The target was glutaredoxin from Halothiobacillus: MSEQTGSSSDTSSDVPIVEVYLSAFCPYCHFAKRLLKEQGLEFSTISVDFHSDRRAEMEQRSGRETVPQIFIGQTHVGGYDDLSALVSSGKLPALLEKERTRPHIQPNVQPDVHE

The starting antibody Fv, with heavy (HC) and light (LC) chains each numbered sequentially, was: VH: QVQLQQSGAELVKPGASVKLSCKASGYTSSGGSFYWVKQRPGQGLEWIGEIRLRNGNTNFNEKFKSKATLTVDKSSSTAYMQLSSLTSEDSAVYYCTRMYGGSYWGQGTLVTVSA VL: DIQMTQSPASLSVSVGETVTITCRASENIDNALAWYQQKQGKSPQLLVYAASKLLDGVPSRFSGSGSGTQYSLKINSLQSEDFGSYYCQHSVLRPKTFGGGTKLEIK

Predicted complex (target, then binder):
């Protein structure tokens, strides 16, 4: 008992899942990733480049055809301007808390990269 | 099948204007932007600017902002670039390209400015 | 504006050799880098996007790598159809500038 050193917790999943639909050819996509990193958020990316099924899923989930599209848990935040407004208004912590306590709904496609 | 068809070669005098066209066919949706690229003989590629099909919004390389005017006709999915006050430095091949649903390039339009 | 410095400007090589072309950005472009091939008299064609992802149909002898400000295109075992010009392009900001190009010529 009391071997407390070095143990990792599996409870890291208590933060909400952050997902970003994006393109490598989209300047605002890079700004969105940068802003999420500045907020200390980990996120998964879903590239729509040359993947019509992923673009269709983004459009169905977001109601929008443009990238980026950002989801925090079940909440569709929107694109870069929407994320920027969420951050600057100070409402991001409340959204994170709200989404931390909600069941996660898995998207149909696999994310490409966790960042 | 997506294709970008550009207008034919132009032989013009210094000081004149020319209007180049680029028609997109084979798309099932009207999203994305048209991009224009200049290539002088034996030289590299220069990014001129872009125009968004849906709303006509433009972004330019500052170098070309006073040289090029971009417009779009949504109903025919056709982009236009007008080059004004032509000089010998404007003699080049001009490409249109799109990064929507794939990577597509027109065949290029040769503009020759000759006294 | 982000400047893209591409090297070498030209390279004379033989079929079967391995070639590396480099592209340096004046600031971090976060892997928003594409490589294009242009054969003489033809439009450019995309080979690599997102720094390292090959477009479907591009031969596996092509590979892209790098991060931050430093990127490379490698062509293993060069084939005769690989001669032409190569360009990098970033997409992190507007204008989406190209590198100066690398002309790959047969020796």
């Amino acid at each position: 008992m009391s071997e407390q050193t070095g143990s990792s917790s599996d409870t890291s999943s208590d933060v909400p899942i952050v997902e970003v639909y994006l393109s490598a050819f989209c300047p605002y996509c890079h700004f969105a990733k940068r802003l999420l990193k500045e907020q200390g958020l980990e996120f998964s990316t879903i590239s729509v480049d040359f993947h019509s099924d992923r673009r269709a899923e983004m459009e169905q989930r977001s109601g929008r055809e443009t990238v980026p599209q950002i989801f925090i848990g079940q909440t569709h935040v929107g694109g870069y301007d929407d994320l920027s407004a969420l951050v600057s208004s100070g409402k991001l912590p409340a959204l994170l808390e709200k989404e931390r306590t909600r069941p996660h709904i898995q998207p149909n496609v696999q994310p490409d990269v966790h960042e | 099948q997506v294709q970008l068809q550009q207008s034919g070669a132009e032989l013009v005098k210094p000081g004149a204007s020319v209007k180049l066209s680029c028609k997109a066919s084979g798309y099932t949706s009207s999203g994305g932007s048209f991009y224009w690229v200049k290539q002088r003989p034996g030289q590299g590629l220069e990014w001129i600017g872009e125009i968004r099909l849906r709303n006509g919004n433009t972004n330019f390389n500052e170098k070309f902002k006073s040289k090029a005017t971009l417009t779009v006709d949504k109903s025919s999915s056709t982009a236009y670039m007008q080059l004004s006050s032509l000089t010998s430095e404007d003699s080049a091949v001009y490409y249109c390209t799109r990064m929507y649903g794939g990577s597509y390039w027109g065949q290029g339009t040769l503009v020759t400015v000759s006294a | 504006d982000i400047q893209m410095t591409q090297s070498p400007a030209s390279l004379s090589v033989s079929v079967g050799e391995t070639v590396t072309i480099t592209c340096r950005a004046s600031e971090n472009i976060d892997n928003a880098l594409a490589w294009y091939q242009q054969k003489q008299g033809k439009s450019p064609q995309l080979l690599v996007y997102a720094a390292s992802k090959l477009l479907d149909g591009v031969p596996s002898r092509f590979s892209g790598s790098g991060s931050g400000t430093q990127y490379s295109l490698k062509i293993n075992s060069l084939q005769s159809e690989d001669f032409g010009s190569y360009y990098c392009q970033h997409s992190v900001l507007r204008p989406k500038t190209f590198g100066g190009g690398t002309k790959l010529e047969i020796k």

All structures described here, and all gains, losses and neutral effects, were computational estimates rather than measurements.

The first mutant combined LC A32L in CDR-L1 with LC L55Q in CDR-L2. The starting design had no reliable pose on the target, so neither original residue had a known partner. The pair was predicted to impair binding. The mutant could not be placed either, leaving no contacts to explain the loss, and the starting design remained the running best.

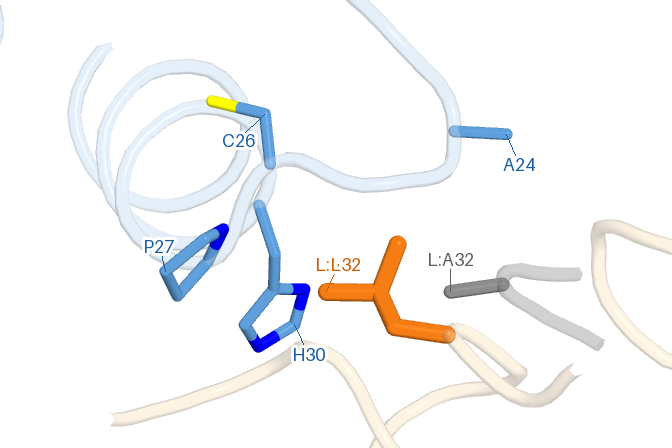
LC A32L is shown near target A24, C26, P27 and H30, with the old side chain in gray, the new one in orange and target residues in blue, as in the other close-ups. Here and below, any dashes link polar atoms that lie close in one sampled model; some don't hold up in repeat predictions, and the text doesn't count them.

The next mutant carried LC N28G in CDR-L1, LC Y49K in the framework and LC L55W, again at positions without assignable contacts. Together these swaps were predicted to impair binding. The pose stayed uncertain, so the removal of a side chain, the new positive charge and the added bulk could not be judged separately.

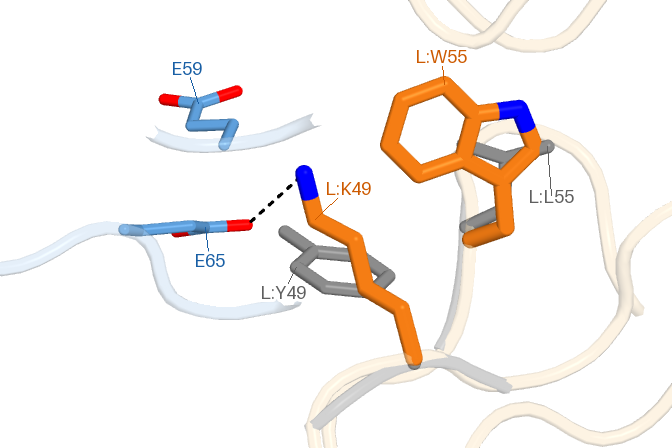
LC Y49K and L55W are shown with target E59 and E65, the old binder superimposed on the new pose.

HC R52S in CDR-H2, HC S103Y in CDR-H3 and LC A32T were then applied to the starting design, where none of the three residues had an established partner. The prediction was for impaired binding. No dependable interface emerged to show which swap was responsible.

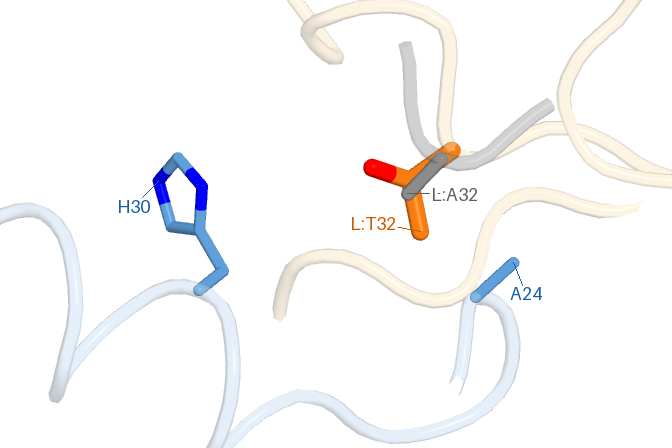
LC A32T is shown beside target A24 and H30.

LC Y49E was tested alone, replacing a framework tyrosine whose contacts were still undefined. This swap was predicted to impair binding. Although the mutant had no trustworthy pose, the result suggested that a carboxylate was a poor substitute for the aromatic ring, in keeping with the earlier mutant that placed lysine there.

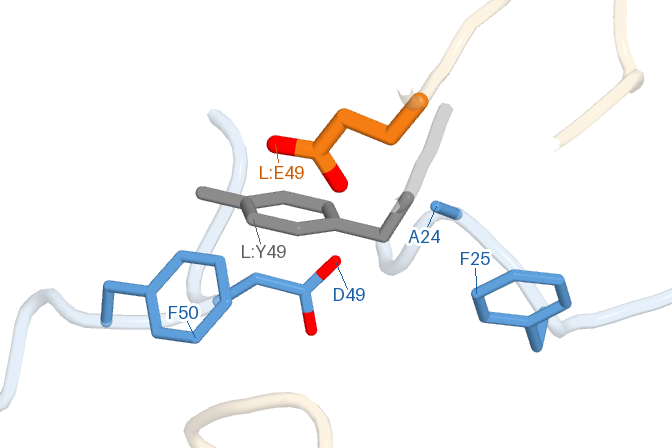
LC Y49E is shown with target A24, F25, D49 and F50.

LC A32V and LC A50L enlarged alanines in CDR-L1 and CDR-L2, neither with a known target contact. Binding was predicted to be impaired, and the complex remained unresolved. Leucine, threonine and valine at LC 32 had now all appeared in poorer mutants. This hinted at limited room, but each had been accompanied by other swaps.

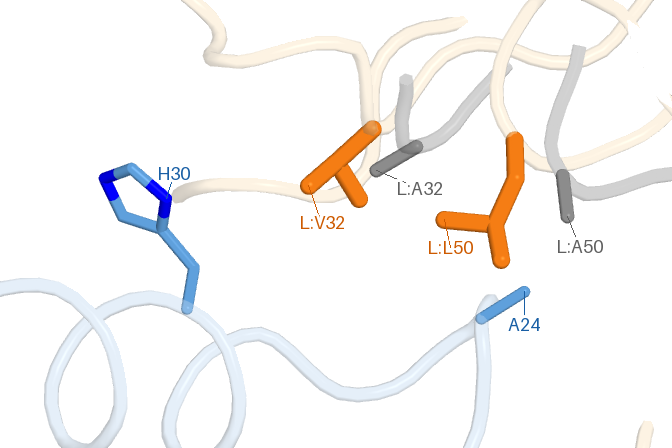
LC A32V and A50L are shown with target A24 and H30.

HC Y100W exchanged one aromatic residue for another in CDR-H3, where the tyrosine had no assignable partner. The swap was predicted to leave binding essentially unchanged. The tryptophan packed against target R55, a helix residue whose flat, charged end can lie favorably on an aromatic ring. The larger ring apparently offered no net advantage, and the starting design was retained.

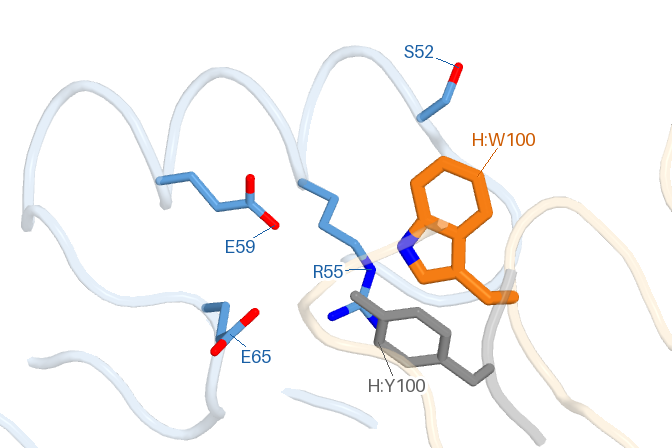
HC Y100W is shown among target S52, R55, E59 and E65.

Another mutant joined HC G31R in CDR-H1, HC R52Q and LC S91L in CDR-L3, all at sites with undetermined contacts. This combination was predicted to impair binding. It moved a positive charge between heavy-chain loops and enlarged a small light-chain residue, but without a credible pose the cause could not be traced.

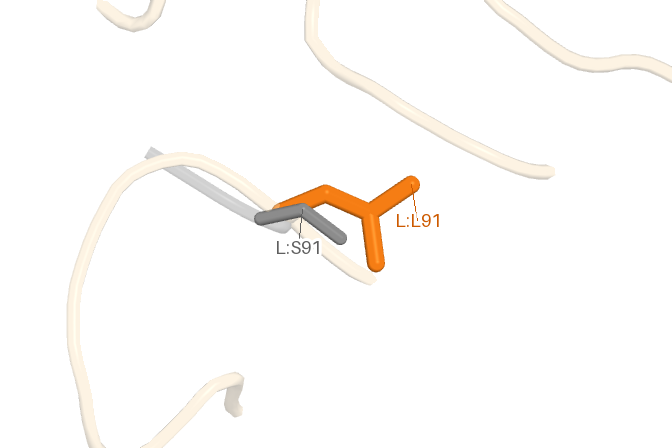
LC S91L is shown with the old binder superimposed on the new pose and no target residue close enough to draw.

HC G31A was paired with the CDR-L3 swaps LC L93F and LC K96S. What the original residues touched was likewise unknown. Impaired binding was again the prediction, with no settled interface to account for it, and the starting design was still the running best.

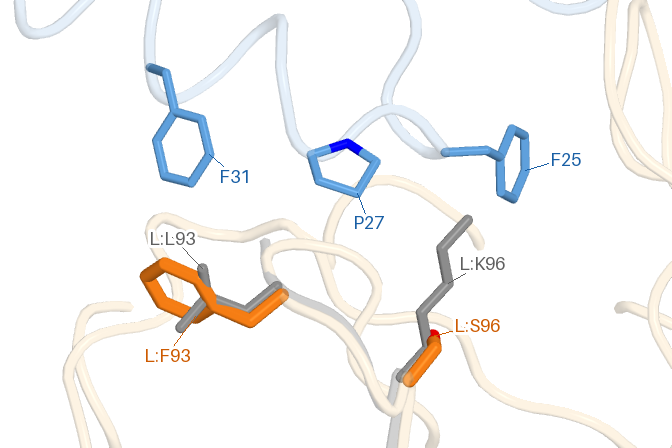
LC L93F and K96S are shown near target F25, P27 and F31.

HC S30T in CDR-H1 and HC S103A in CDR-H3 replaced serines that had no defined partners. The mutant was predicted to improve binding greatly and became the running best. It adopted a defined pose in which HC A103 packed against F50 in a target loop, while HC T30 made no persistent contact. A small nonpolar side chain plausibly suited the phenyl ring better than a hydroxyl did, although neither swap was tested alone.

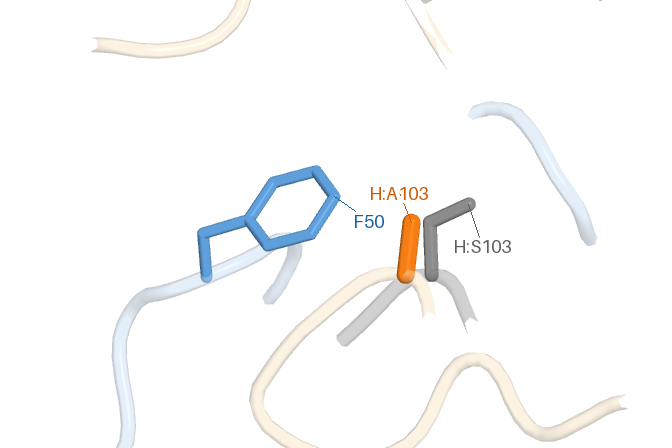
HC S103A is shown next to target F50.

On this background, HC R52L replaced an arginine that packed against target E65 and T66 and formed a salt bridge with E65. The swap was predicted to impair binding and was not kept. Leucine made no lasting contact with the target. It probably lacked the reach and charge to engage this polar loop, and the earlier serine and glutamine swaps had also removed that charge.

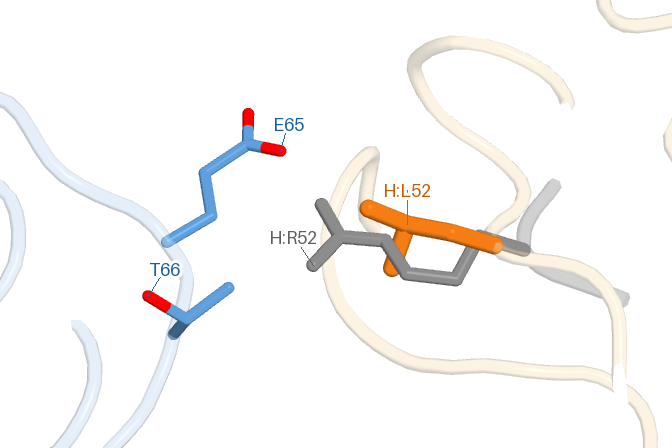
HC R52L is shown with target E65 and T66.

HC R54Y altered the other CDR-H2 arginine, which also lay against target E65 and formed a salt bridge with it. Here the prediction was that binding would be severely impaired. The mutant no longer had a reliable pose. Loss of the charge pair, the introduction of a rigid, bulky ring, or both may have been responsible.

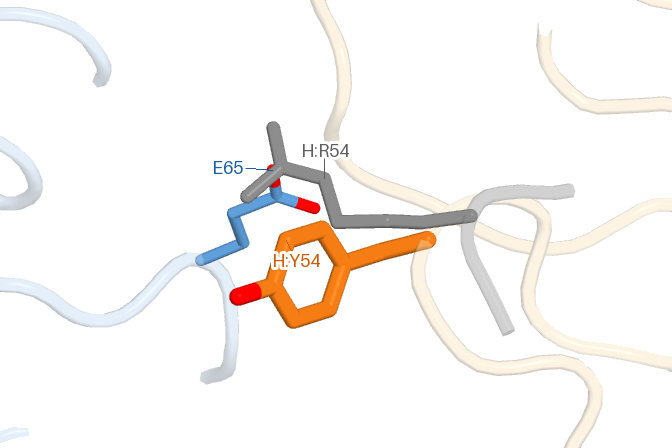
HC R54Y is shown with target E65.

LC K53S shortened a CDR-L2 lysine that only grazed target S47. It was predicted to impair binding, so the lysine stayed. Serine had no consistent contact with the target, but the loss of so marginal an interaction did not readily explain the result.

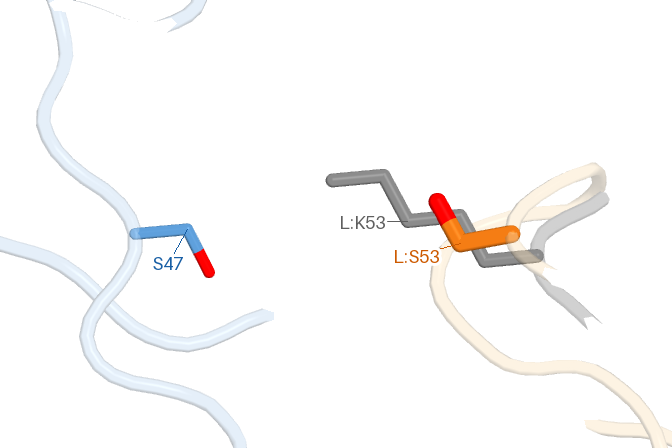
LC K53S is shown near target S47.

LC R94Y replaced a CDR-L3 arginine that packed against target P27, in the CPYC active-site motif. A large improvement in binding was predicted, and the mutant became the running best. The tyrosine kept the P27 contact and also packed against target Y28. Elsewhere, HC T30 gained a hydrogen bond to target E65 and LC L46 met target F25, while HC R54 stopped packing against E65. An aromatic ring probably matched the proline and tyrosine surface better than a flexible, charged side chain had.

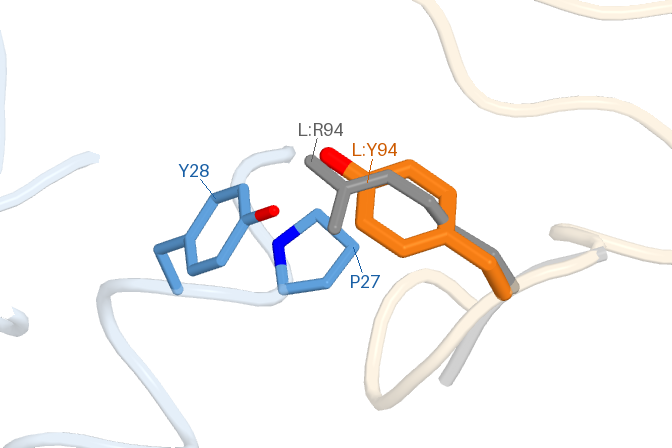
LC R94Y is shown with target P27 and Y28, the old binder superimposed on the new pose.

The following mutant combined HC G102Q, LC S91P and LC Y94W. In the running best, HC G102 in CDR-H3 brushed target F50, LC S91 packed against target F25, and LC Y94 covered target P27 and Y28. The swaps were predicted to impair binding severely and were discarded. All the new residues packed against the same partners as their predecessors, and LC V92 gained contacts with target F25 and P27, as did LC L93 with target H30. However, HC A103 lost target F50, LC L46 lost target F25, and LC K96 lost its hydrogen bond to the F25 backbone. The added bulk or the proline may have shifted the loops, trading useful contacts for less useful ones.

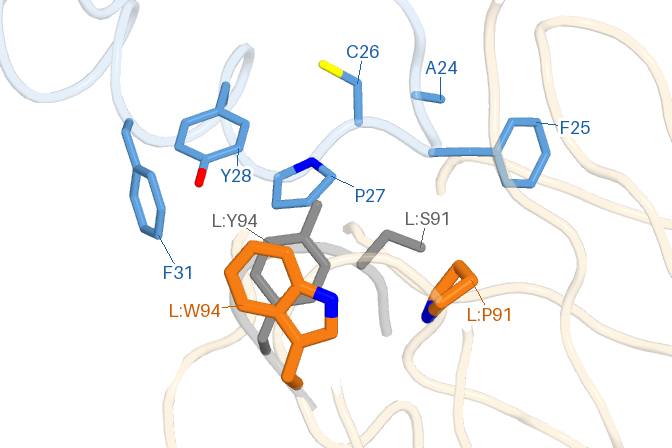
LC Y94W and S91P are shown with target A24, F25, C26, P27, Y28 and F31.

HC L53P and HC R54S in CDR-H2 were then combined with LC L93N. HC L53 had no regular partner, HC R54 now only skimmed target T66, and LC L93 packed against target F31. This mutant was predicted to improve binding, and all three swaps entered the running best. HC P53 still made no stable contact, HC S54 stayed at the edge of T66, and LC N93 retained F31, which LC Y94 now reached as well. The arginine was evidently dispensable in this setting, where it no longer paired with target E65. Proline may have stiffened CDR-H2 and asparagine may have let the neighboring tyrosine settle, but no swap could be credited individually.

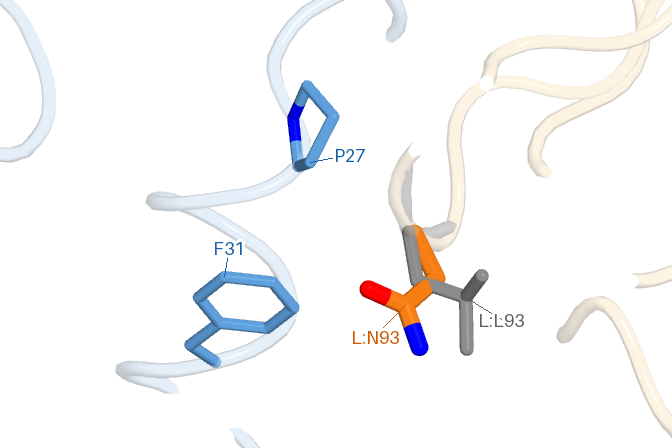
LC L93N is shown with target P27 and F31.

HC Y100P, HC A103T and LC L55K were introduced together. HC Y100 had packed against target R55, while HC A103 lightly touched target F50 and LC L55 packed against that same ring. Binding was predicted to be greatly impaired, and the running best was unchanged. The mutant had no dependable pose. Removing the aromatic partner of R55 and placing polar or charged groups beside F50 were both plausible causes.

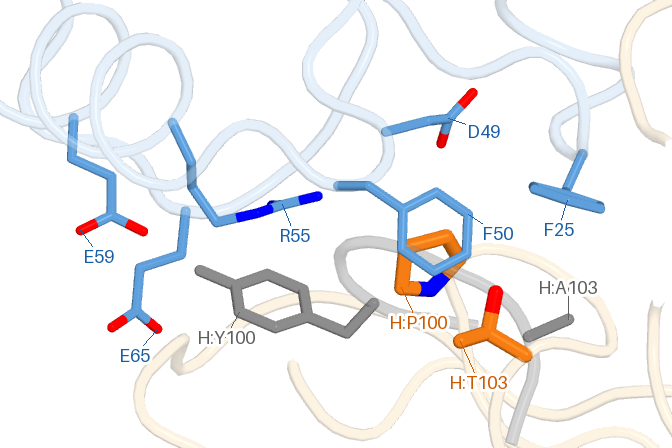
HC Y100P and A103T are shown with target F25, D49, F50, R55, E59 and E65, the mutant superimposed on the earlier design's pose.

The best design overall carried HC S30T, L53P, R54S and S103A with LC L93N and R94Y. It had a confidently modelled interface and was predicted to improve binding greatly over the start. Its sequence was: VH: QVQLQQSGAELVKPGASVKLSCKASGYTSTGGSFYWVKQRPGQGLEWIGEIRPSNGNTNFNEKFKSKATLTVDKSSSTAYMQLSSLTSEDSAVYYCTRMYGGAYWGQGTLVTVSA VL: DIQMTQSPASLSVSVGETVTITCRASENIDNALAWYQQKQGKSPQLLVYAASKLLDGVPSRFSGSGSGTQYSLKINSLQSEDFGSYYCQHSVNYPKTFGGGTKLEIK

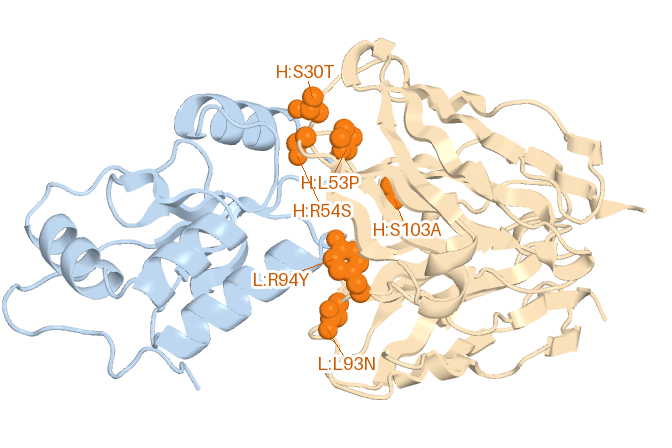
The final complex is shown with the target in pale blue, the binder in pale orange and side chains that differ from the start as orange spheres.

The predictions favored a binder that covered the target's exposed rings with nonpolar surface. Target F25 was met by HC M99 and LC L46, Y49 and S91, and target F50 by LC L46, Y49 and L55, with the small HC A103 nearby. Tyrosine at LC 94, the clearest gain from a single swap, spanned target P27, Y28 and F31. LC N93 also met F31, LC A32 and V92 lay against target H30, and an aromatic residue at HC 100 suited target R55.

Polar side chains completed the modelled interface. HC T30 hydrogen-bonded to target E65, HC R52 to the target V67 backbone, HC N59 to target Y28 and LC K96 to the target F25 backbone, while LC D30 formed a salt bridge with target K33. The predictions argued against glutamate at LC 49, leucine at HC 52, serine at LC 53 and tyrosine at HC 54, although serine at HC 54 was accommodated in the final background. Less certainly, because they were tested only in combination, they disfavored larger residues at LC 32, LC 91 and HC 103, proline at HC 100 and replacement of the leucine at LC 55.